# Mutating a nanobody against a Veillonellaceae UPF0102 protein

A tyrosine on a helix, next to a β-strand, marks the site considered here on UPF0102 protein GCWU000321_00537 from Veillonellaceae. The binder is a nanobody. All structures and outcomes below are predictions from a structural model, plausible but unverified by experiment.

Target sequence: MGNTAFGRMGEDRACLYLEEKGMTLVTRNFRCKHGEIDLIMKDGSVFVFIEVKTRRSRLYGEPIEAVTVYKQRHIRYTAEVFLLARHLHDVRIRFDVVEVMMAPGRAVRLRHTRNAF

Starting binder: EVQLVESGGGLVQPGGSLRLSCAASGFTLSSFSNSWVRQAPGKGLEWIGEIQPGGSTRYNPSLKSLVTISRDNSKNTLYLQMNSLRAEDTATYYCTALDEPGGDTNDALFYWGQGTTVTVSS

Predicted starting complex, target first:
Amino acid sequence: MGNTAFGRMGEDRACLYLEEKGMTLVTRNFRCKHGEIDLIMKDGSVFVFIEVKTRRSRLYGEPIEAVTVYKQRHIRYTAEVFLLARHLHDVRIRFDVVEVMMAPGRAVRLRHTRNAF
Amino acid sequence: EVQLVESGGGLVQPGGSLRLSCAASGFTLSSFSNSWVRQAPGKGLEWIGEIQPGGSTRYNPSLKSLVTISRDNSKNTLYLQMNSLRAEDTATYYCTALDEPGGDTNDALFYWGQGTTVTVSS
């Protein structure tokens, strides 16, 4: 991911893909002391906290790279901070991963894993 | 090789109209969902609308009255008609095709063009 233009391009593509599938953007790059969430979106009434993983290439057919337990804990904490800051109570939530594979002159390949953790 | 090539961009005055074209080669547009997307300078990507393989269309509610998407299957070309243009419509406009194959583990393929730039200015 990183702070490069490449990582931002991956997030832009993931956001567009998810919007095309009917989700709506709430905010991007929400940060707190202990973490950051790449995309926060709504899927109907469900708030979806999304980790975007951007890669140049991956071997065909390989499983999506799992989010580490450490990263999962930070994402969950950051999601709670978001909900408290926005006074959102008793809302349904979900944690997804979108893997974005980008190479120059190629189609963007995406894999969306719902309820990834 | 799969290509999407946008054209028809340029300088246009406020209140004017413009039609963008997207010529596809290496695949049949009507086999996939096709979309127009734009990116204003310094901003994120904004979805404009889509046309499905069967021809039904769906639009961003904030743009619905200003845009029309159509496809000429005999020319394998997607169009975006824009009316009542405003300075805020200044952007690079991209056409896309989304191949979302069936199956449990298949990746989606999101083809997109290099873009055509529209500048709305007095």

Numbering is sequential along each chain and follows no antibody scheme. At the start, the binder's CDR3 loop pairs with the target strand at Val108 and Leu110 and covers the helix's Tyr17. Binder framework residues Val37, Leu45 and Trp47 surround target Leu16. Each trial mutates the best design so far.

## Trial 1: E100A/D107Y/A108S/F110V

In CDR3, Glu100 and Ala108 contact target Tyr17, Asp107 forms a salt bridge with target Arg111, and Phe110 lies between the target's helix and strand. If tested, this variant should come out behind the starting design. It has no reliable pose, and the loss cannot be assigned to one mutation.

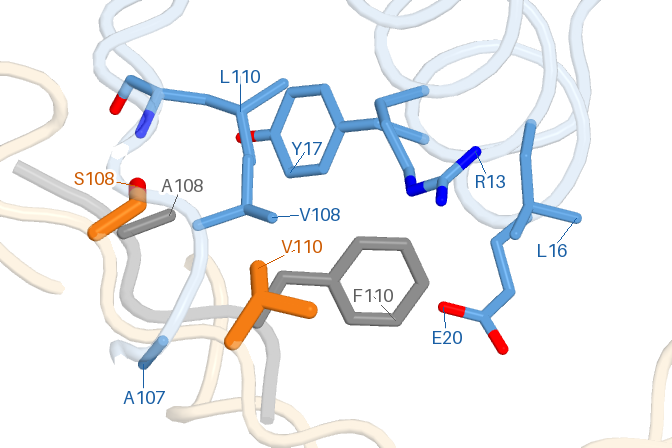
F110V and A108S, laid onto the earlier pose near target Leu16 and Tyr17, with old side chains gray, new ones orange and target residues blue. Only one of the repeated predictions is pictured each time, with dashes for its possible hydrogen bonds; the text goes by what most predictions agree on, which may be fewer bonds.

## Trial 2: L109E

Leu109 in CDR3 rests against target Arg109. In the model, L109E appears to compromise binding, and its placement is uncertain. Glutamate could complement the charge, but leucine may better suit arginine's hydrocarbon stem.

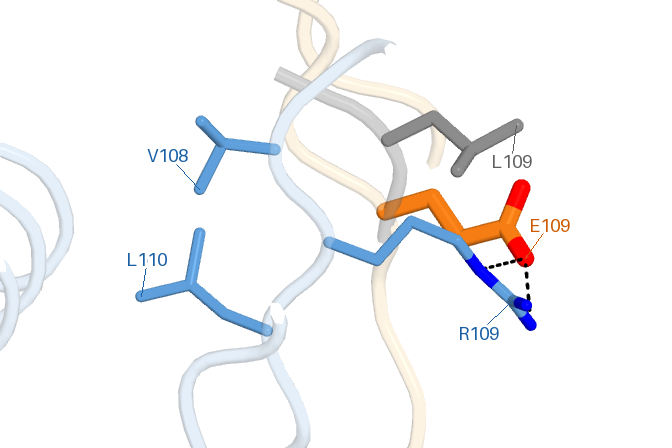
L109E beside target Val108, Arg109 and Leu110.

## Trial 3: L29I/P101F/D107E/L109P

Binder Leu29 (CDR1) and Pro101 (CDR3) have no stable target contacts, while Asp107 meets target Arg109 and Arg111, and Leu109 touches the former. The variant shows reduced predicted binding. No dependable pose emerges; proline may distort the paired strand, though its effect is not isolated.

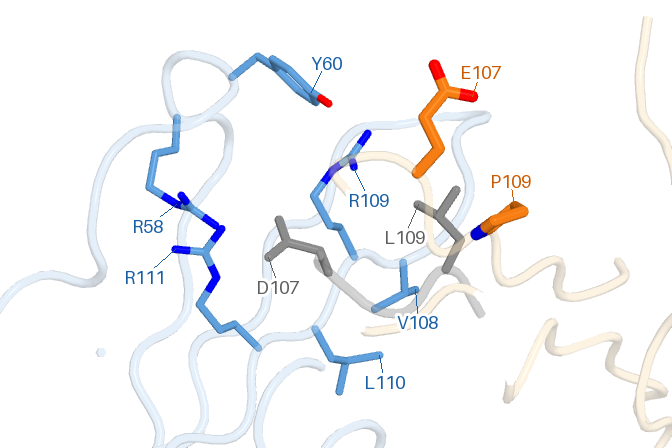
D107E and L109P, laid onto the earlier pose near target Arg109 and Arg111.

## Trial 4: T96P

Thr96, at the base of CDR3, only grazes target Glu20. With T96P, modelled engagement likely fades. The pose is unresolved, and so faint a contact explains little. Proline may disturb the backbone supporting the loop.

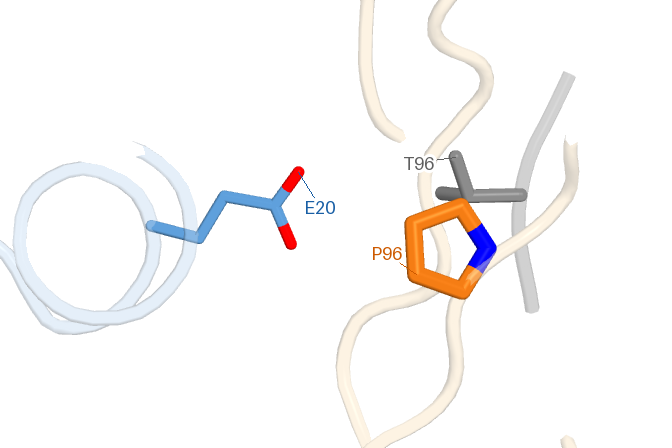
T96P near target Glu20.

## Trial 5: P101F/D104N/N106D/D107E

Of these CDR3 residues, only Asp107 steadily touches the target, at Arg109 and Arg111. The variant's predicted association is favored over that of the start, and it becomes the best design so far.

Binder Asp106 gains a backbone hydrogen bond with target His112 and a salt bridge with target Arg114. Binder Glu107 keeps the bridge to target Arg111, Phe101 brushes target Arg109, and Asn104 has no steady partner. Longer strand pairing may help, but no single mutation can take the credit.

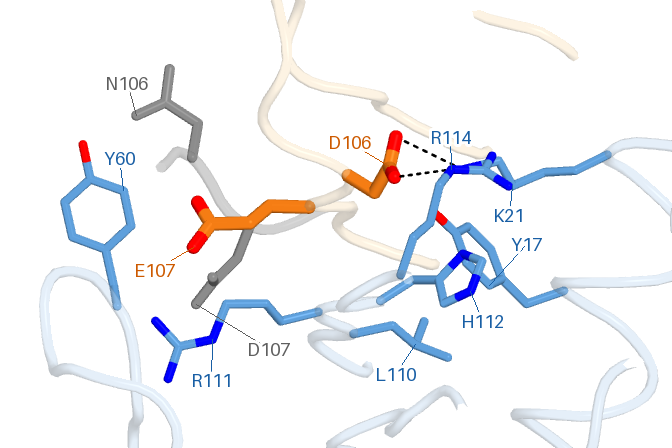
D107E and N106D near target Arg111, His112 and Arg114.

## Trial 6: A108Q

Binder Ala108 sits against target Tyr17 and pairs its backbone with target Leu110. A108Q is expected to come out far behind the best design so far. The model cannot place it with confidence, perhaps because glutamine crowds the tyrosine.

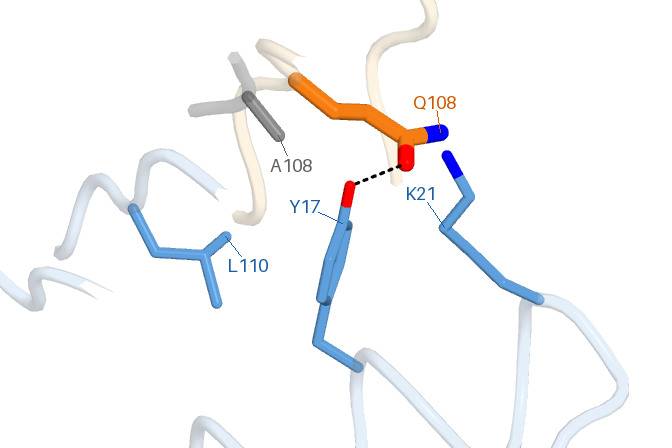
A108Q near target Tyr17, Lys21 and Leu110.

## Trial 7: S35Y/D106W/E107D/Y111I

Ser35 in CDR1 hydrogen-bonds to target Glu20. In CDR3, Asp106 and Glu107 bridge to target arginines, and Tyr111 touches target Ala107. Together, the mutations appear to compromise predicted binding severely. With no reliable pose, added bulk at binder positions 35 and 106 is only one possible cause.

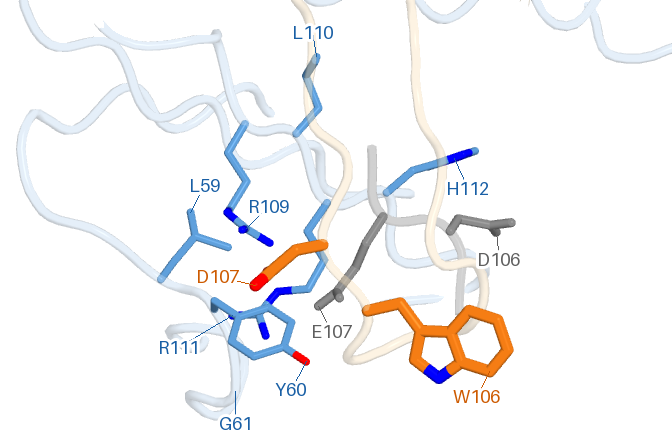
D106W and E107D, laid onto the earlier pose near target Arg111 and His112.

## Trial 8: F110L

Binder Phe110 contacts target Leu16, Tyr17, Val108 and Leu110. The F110L variant shows essentially unchanged predicted binding and is not carried forward.

The leucine keeps the backbone bond to target Val108 but packs only against target Leu110. New bonds from binder Thr96, Glu100 and Trp112 to target Glu20, Lys21 and Arg106, respectively, may compensate.

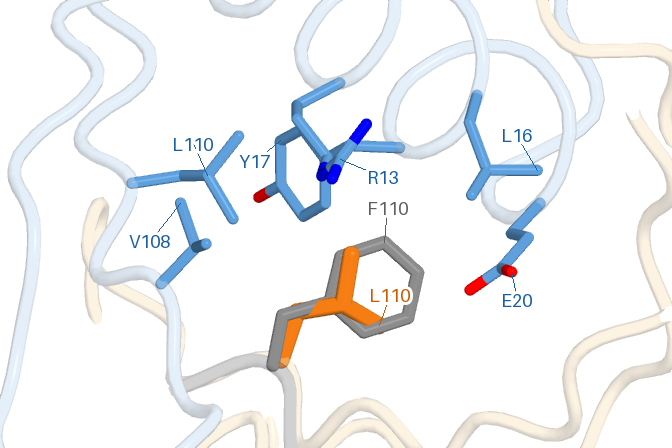
F110L among target Leu16, Tyr17, Val108 and Leu110.

## Trial 9: D106G

Binder Asp106 pairs with the backbone of target His112 and bridges to target Arg114. With D106G, modelled engagement likely intensifies, and the mutation is kept.

Glycine loses the salt bridge but retains the backbone bond, while binder Glu100 gains a bridge to target Lys21. Backbone freedom may matter more here than charge.

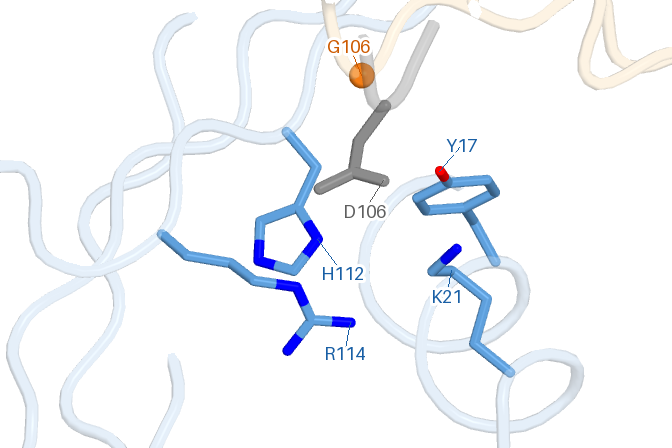
D106G near target His112 and Arg114.

## Trial 10: R58K/D99N/G106N/E107D

Arg58 in CDR2 bonds to the backbone of target Glu19 and Glu20. In CDR3, Asp99 has no stable partner, Gly106 pairs with target His112, and Glu107 leans on target Arg111. Predicted association is strongly disfavored relative to the best design so far. The pose is uncertain; the shorter side chains at binder positions 58 and 107 might miss their partners.

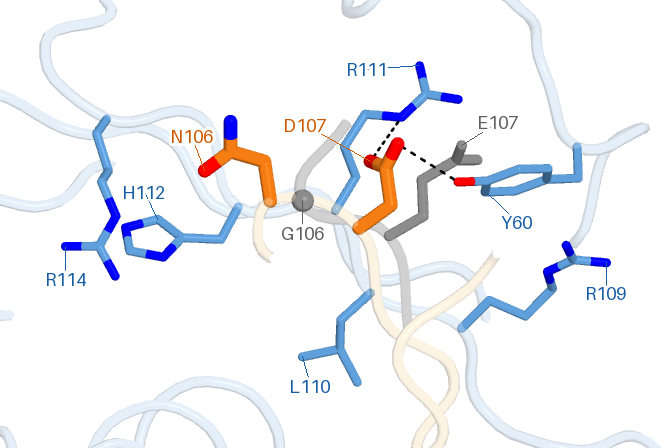
G106N and E107D near target Arg111 and His112.

## Trial 11: L109E

Binder Leu109 still lies along target Arg109, now within an altered CDR3. If tested, L109E should fall far behind the best design so far. It again lacks a dependable pose, consistent with a preference for nonpolar contact here.

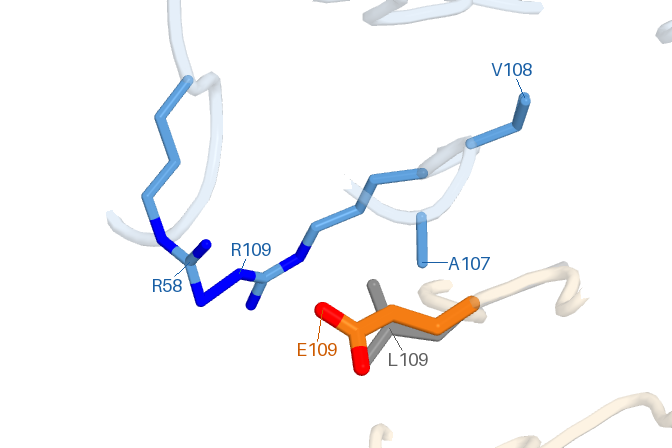
L109E near target Ala107, Val108 and Arg109.

## Trial 12: E100Y

Binder Glu100 forms a salt bridge with target Lys21. In the model, E100Y appears to weaken binding greatly. The binder adopts a different pose, with Tyr100 hydrogen-bonded to target Arg76. The lost charge pair may have helped hold CDR3 against the helix.

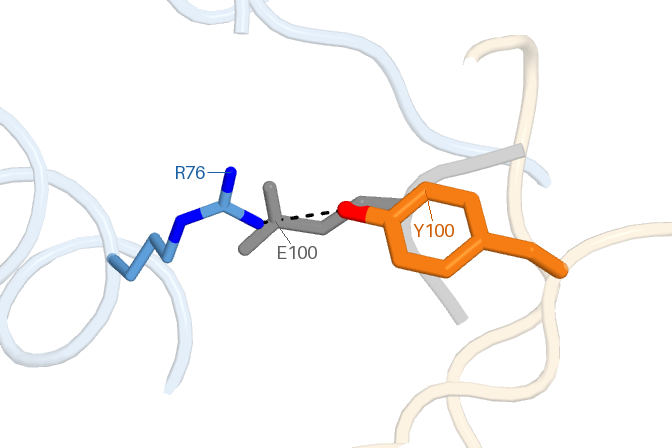
E100Y near target Arg76, with the old binder laid onto the new pose.

## Trial 13: A108Q

With glycine now at binder position 106, Ala108 still contacts target Tyr17 and Leu110. The A108Q variant shows sharply reduced predicted binding. No trustworthy pose results, suggesting that the nearby glycine does not make room for glutamine.

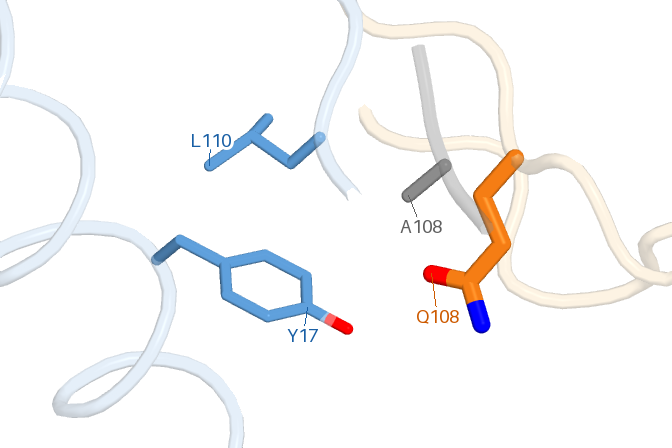
A108Q, laid onto the earlier pose near target Tyr17 and Leu110.

## Trial 14: F110L

Binder Phe110 now touches target Glu20 as well as Leu16, Tyr17, Val108 and Leu110. With F110L, modelled engagement likely fades sharply.

Leucine retains only the backbone bond to target Val108. Unlike in trial 8, no new contacts appear elsewhere, which may explain why the same mutation is costly in this background.

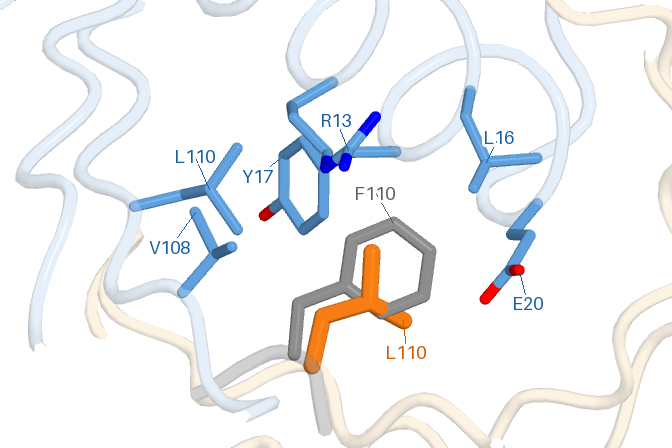
F110L among target Leu16, Tyr17, Glu20 and Val108.

## Trial 15: F110R

Binder Phe110 occupies a largely nonpolar patch with target Glu20 at its edge. For the binder carrying F110R, predicted association is strongly favored over the best design so far, and the mutation is kept.

Arg110 preserves the backbone bond to target Val108 and forms a salt bridge with Glu20. That glutamate loses its hydrogen bond to binder Ser35, but also its close approach to the like-charged binder Glu50. Binder Trp112 gains packing against target Val108. Better charge pairing probably outweighs the lost ring.

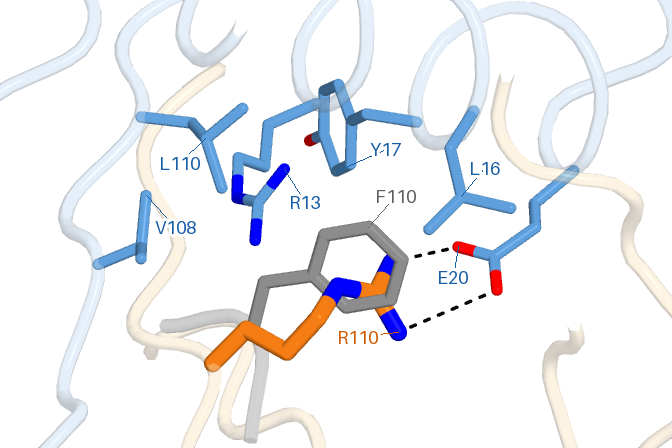
F110R among target Leu16, Tyr17, Glu20 and Val108.

## Trial 16: R58T/E100N/L109Y/R110K

Binder Arg58 and Arg110 hold target Glu20, Glu100 bridges to target Lys21, and Leu109 touches target Arg109. This variant is expected to come out far behind the best design so far. Its placement is unresolved. Several polar contacts may fail together, so lysine alone cannot be judged.

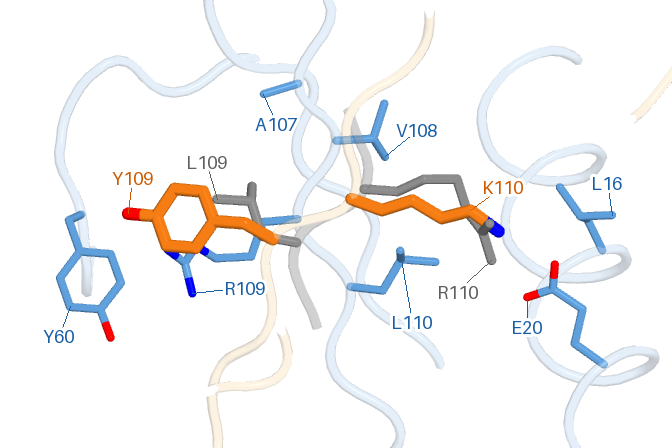
R110K and L109Y, laid onto the earlier pose near target Glu20 and Arg109.

## Trial 17: A108R

Binder Ala108 lies against target Tyr17 and pairs with target Leu110. In the model, A108R appears to compromise binding.

Arginine keeps both contacts and adds a hydrogen bond to the tyrosine. However, it approaches the positive target Lys21, and binder Glu107 loses its packing against target Arg111. These costs plausibly exceed the gain.

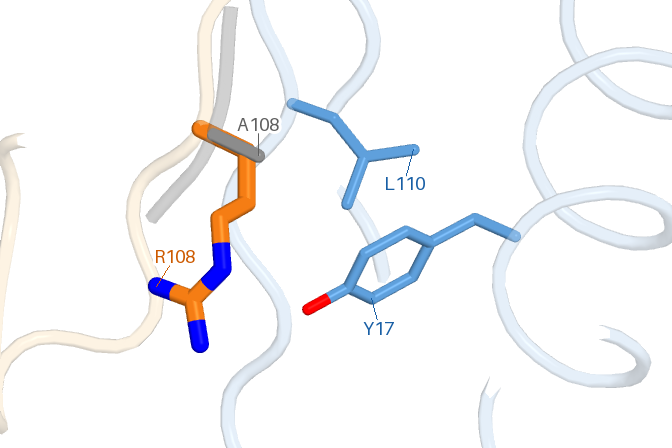
A108R near target Tyr17 and Leu110.

## Trial 18: G106I

Binder Gly106 pairs with the backbone of target His112. The G106I variant shows reduced predicted binding.

That bond survives, and binder Ser35 and Glu100 gain hydrogen bonds to target Glu20 and Tyr17, so the contacts do not explain the loss. Branched isoleucine may restrict the loop.

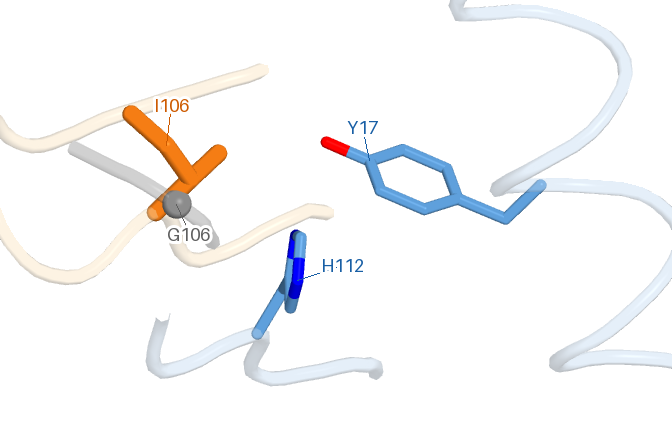
G106I near target Tyr17 and His112.

## Trial 19: N34M/G54D/T57I/G106N

Asn34 in CDR1 and Gly54 and Thr57 in CDR2 lack stable target contacts, while binder Gly106 bonds to target His112. This variant's modelled engagement likely fades.

Asn106 keeps the bond, and the other new residues still lack steady partners. Gains include a bridge from binder Glu107 to target Arg109, but binder Trp112 loses its backbone bond to target Arg106. Losing that bond or the glycine may be responsible.

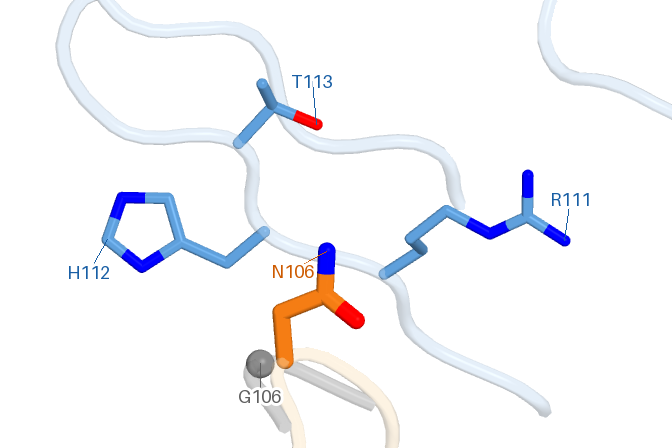
G106N near target Arg111, His112 and Thr113.

## The final design: P101F/D104N/N106G/D107E/F110R

The best design overall comes from trial 15 and builds on trials 5 and 9. It is predicted to bind far better than the start, with a confidently modelled interface.

Final binder: EVQLVESGGGLVQPGGSLRLSCAASGFTLSSFSNSWVRQAPGKGLEWIGEIQPGGSTRYNPSLKSLVTISRDNSKNTLYLQMNSLRAEDTATYYCTALDEFGGNTGEALRYWGQGTTVTVSS

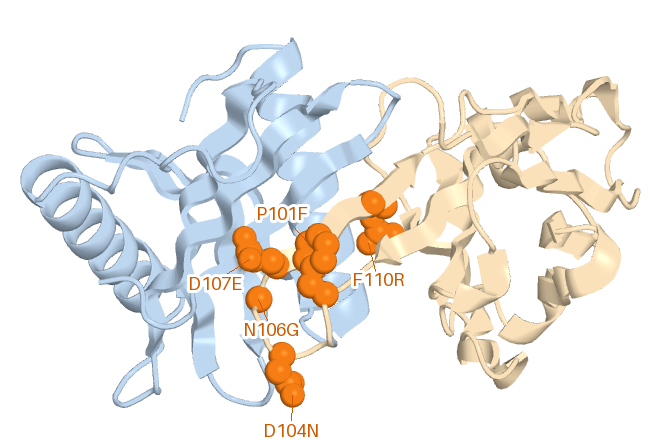
The final complex, with the target pale blue, the binder pale orange and side chains that differ from the start as orange spheres.

## What this target wants

The predictions favor backbone pairing along the target strand, with binder positions 106, 108, 110 and 112 bonding to target His112, Leu110, Val108 and Arg106. They prefer flexible glycine at binder position 106, small alanine at 108 and nonpolar leucine at 109. On the helix, binder Val37, Trp47 and Trp112 cover target Leu16, while binder Leu98 meets target Tyr17.

The favored charge pairs join binder Arg110 to target Glu20 and binder Glu100 to target Lys21. Binder Glu107 also bridges to target Arg111, though it is never tested alone.

In the binder, the predictions argue against long side chains at 108, glutamate at 109, isoleucine at 106, tyrosine at 100 and proline at 96.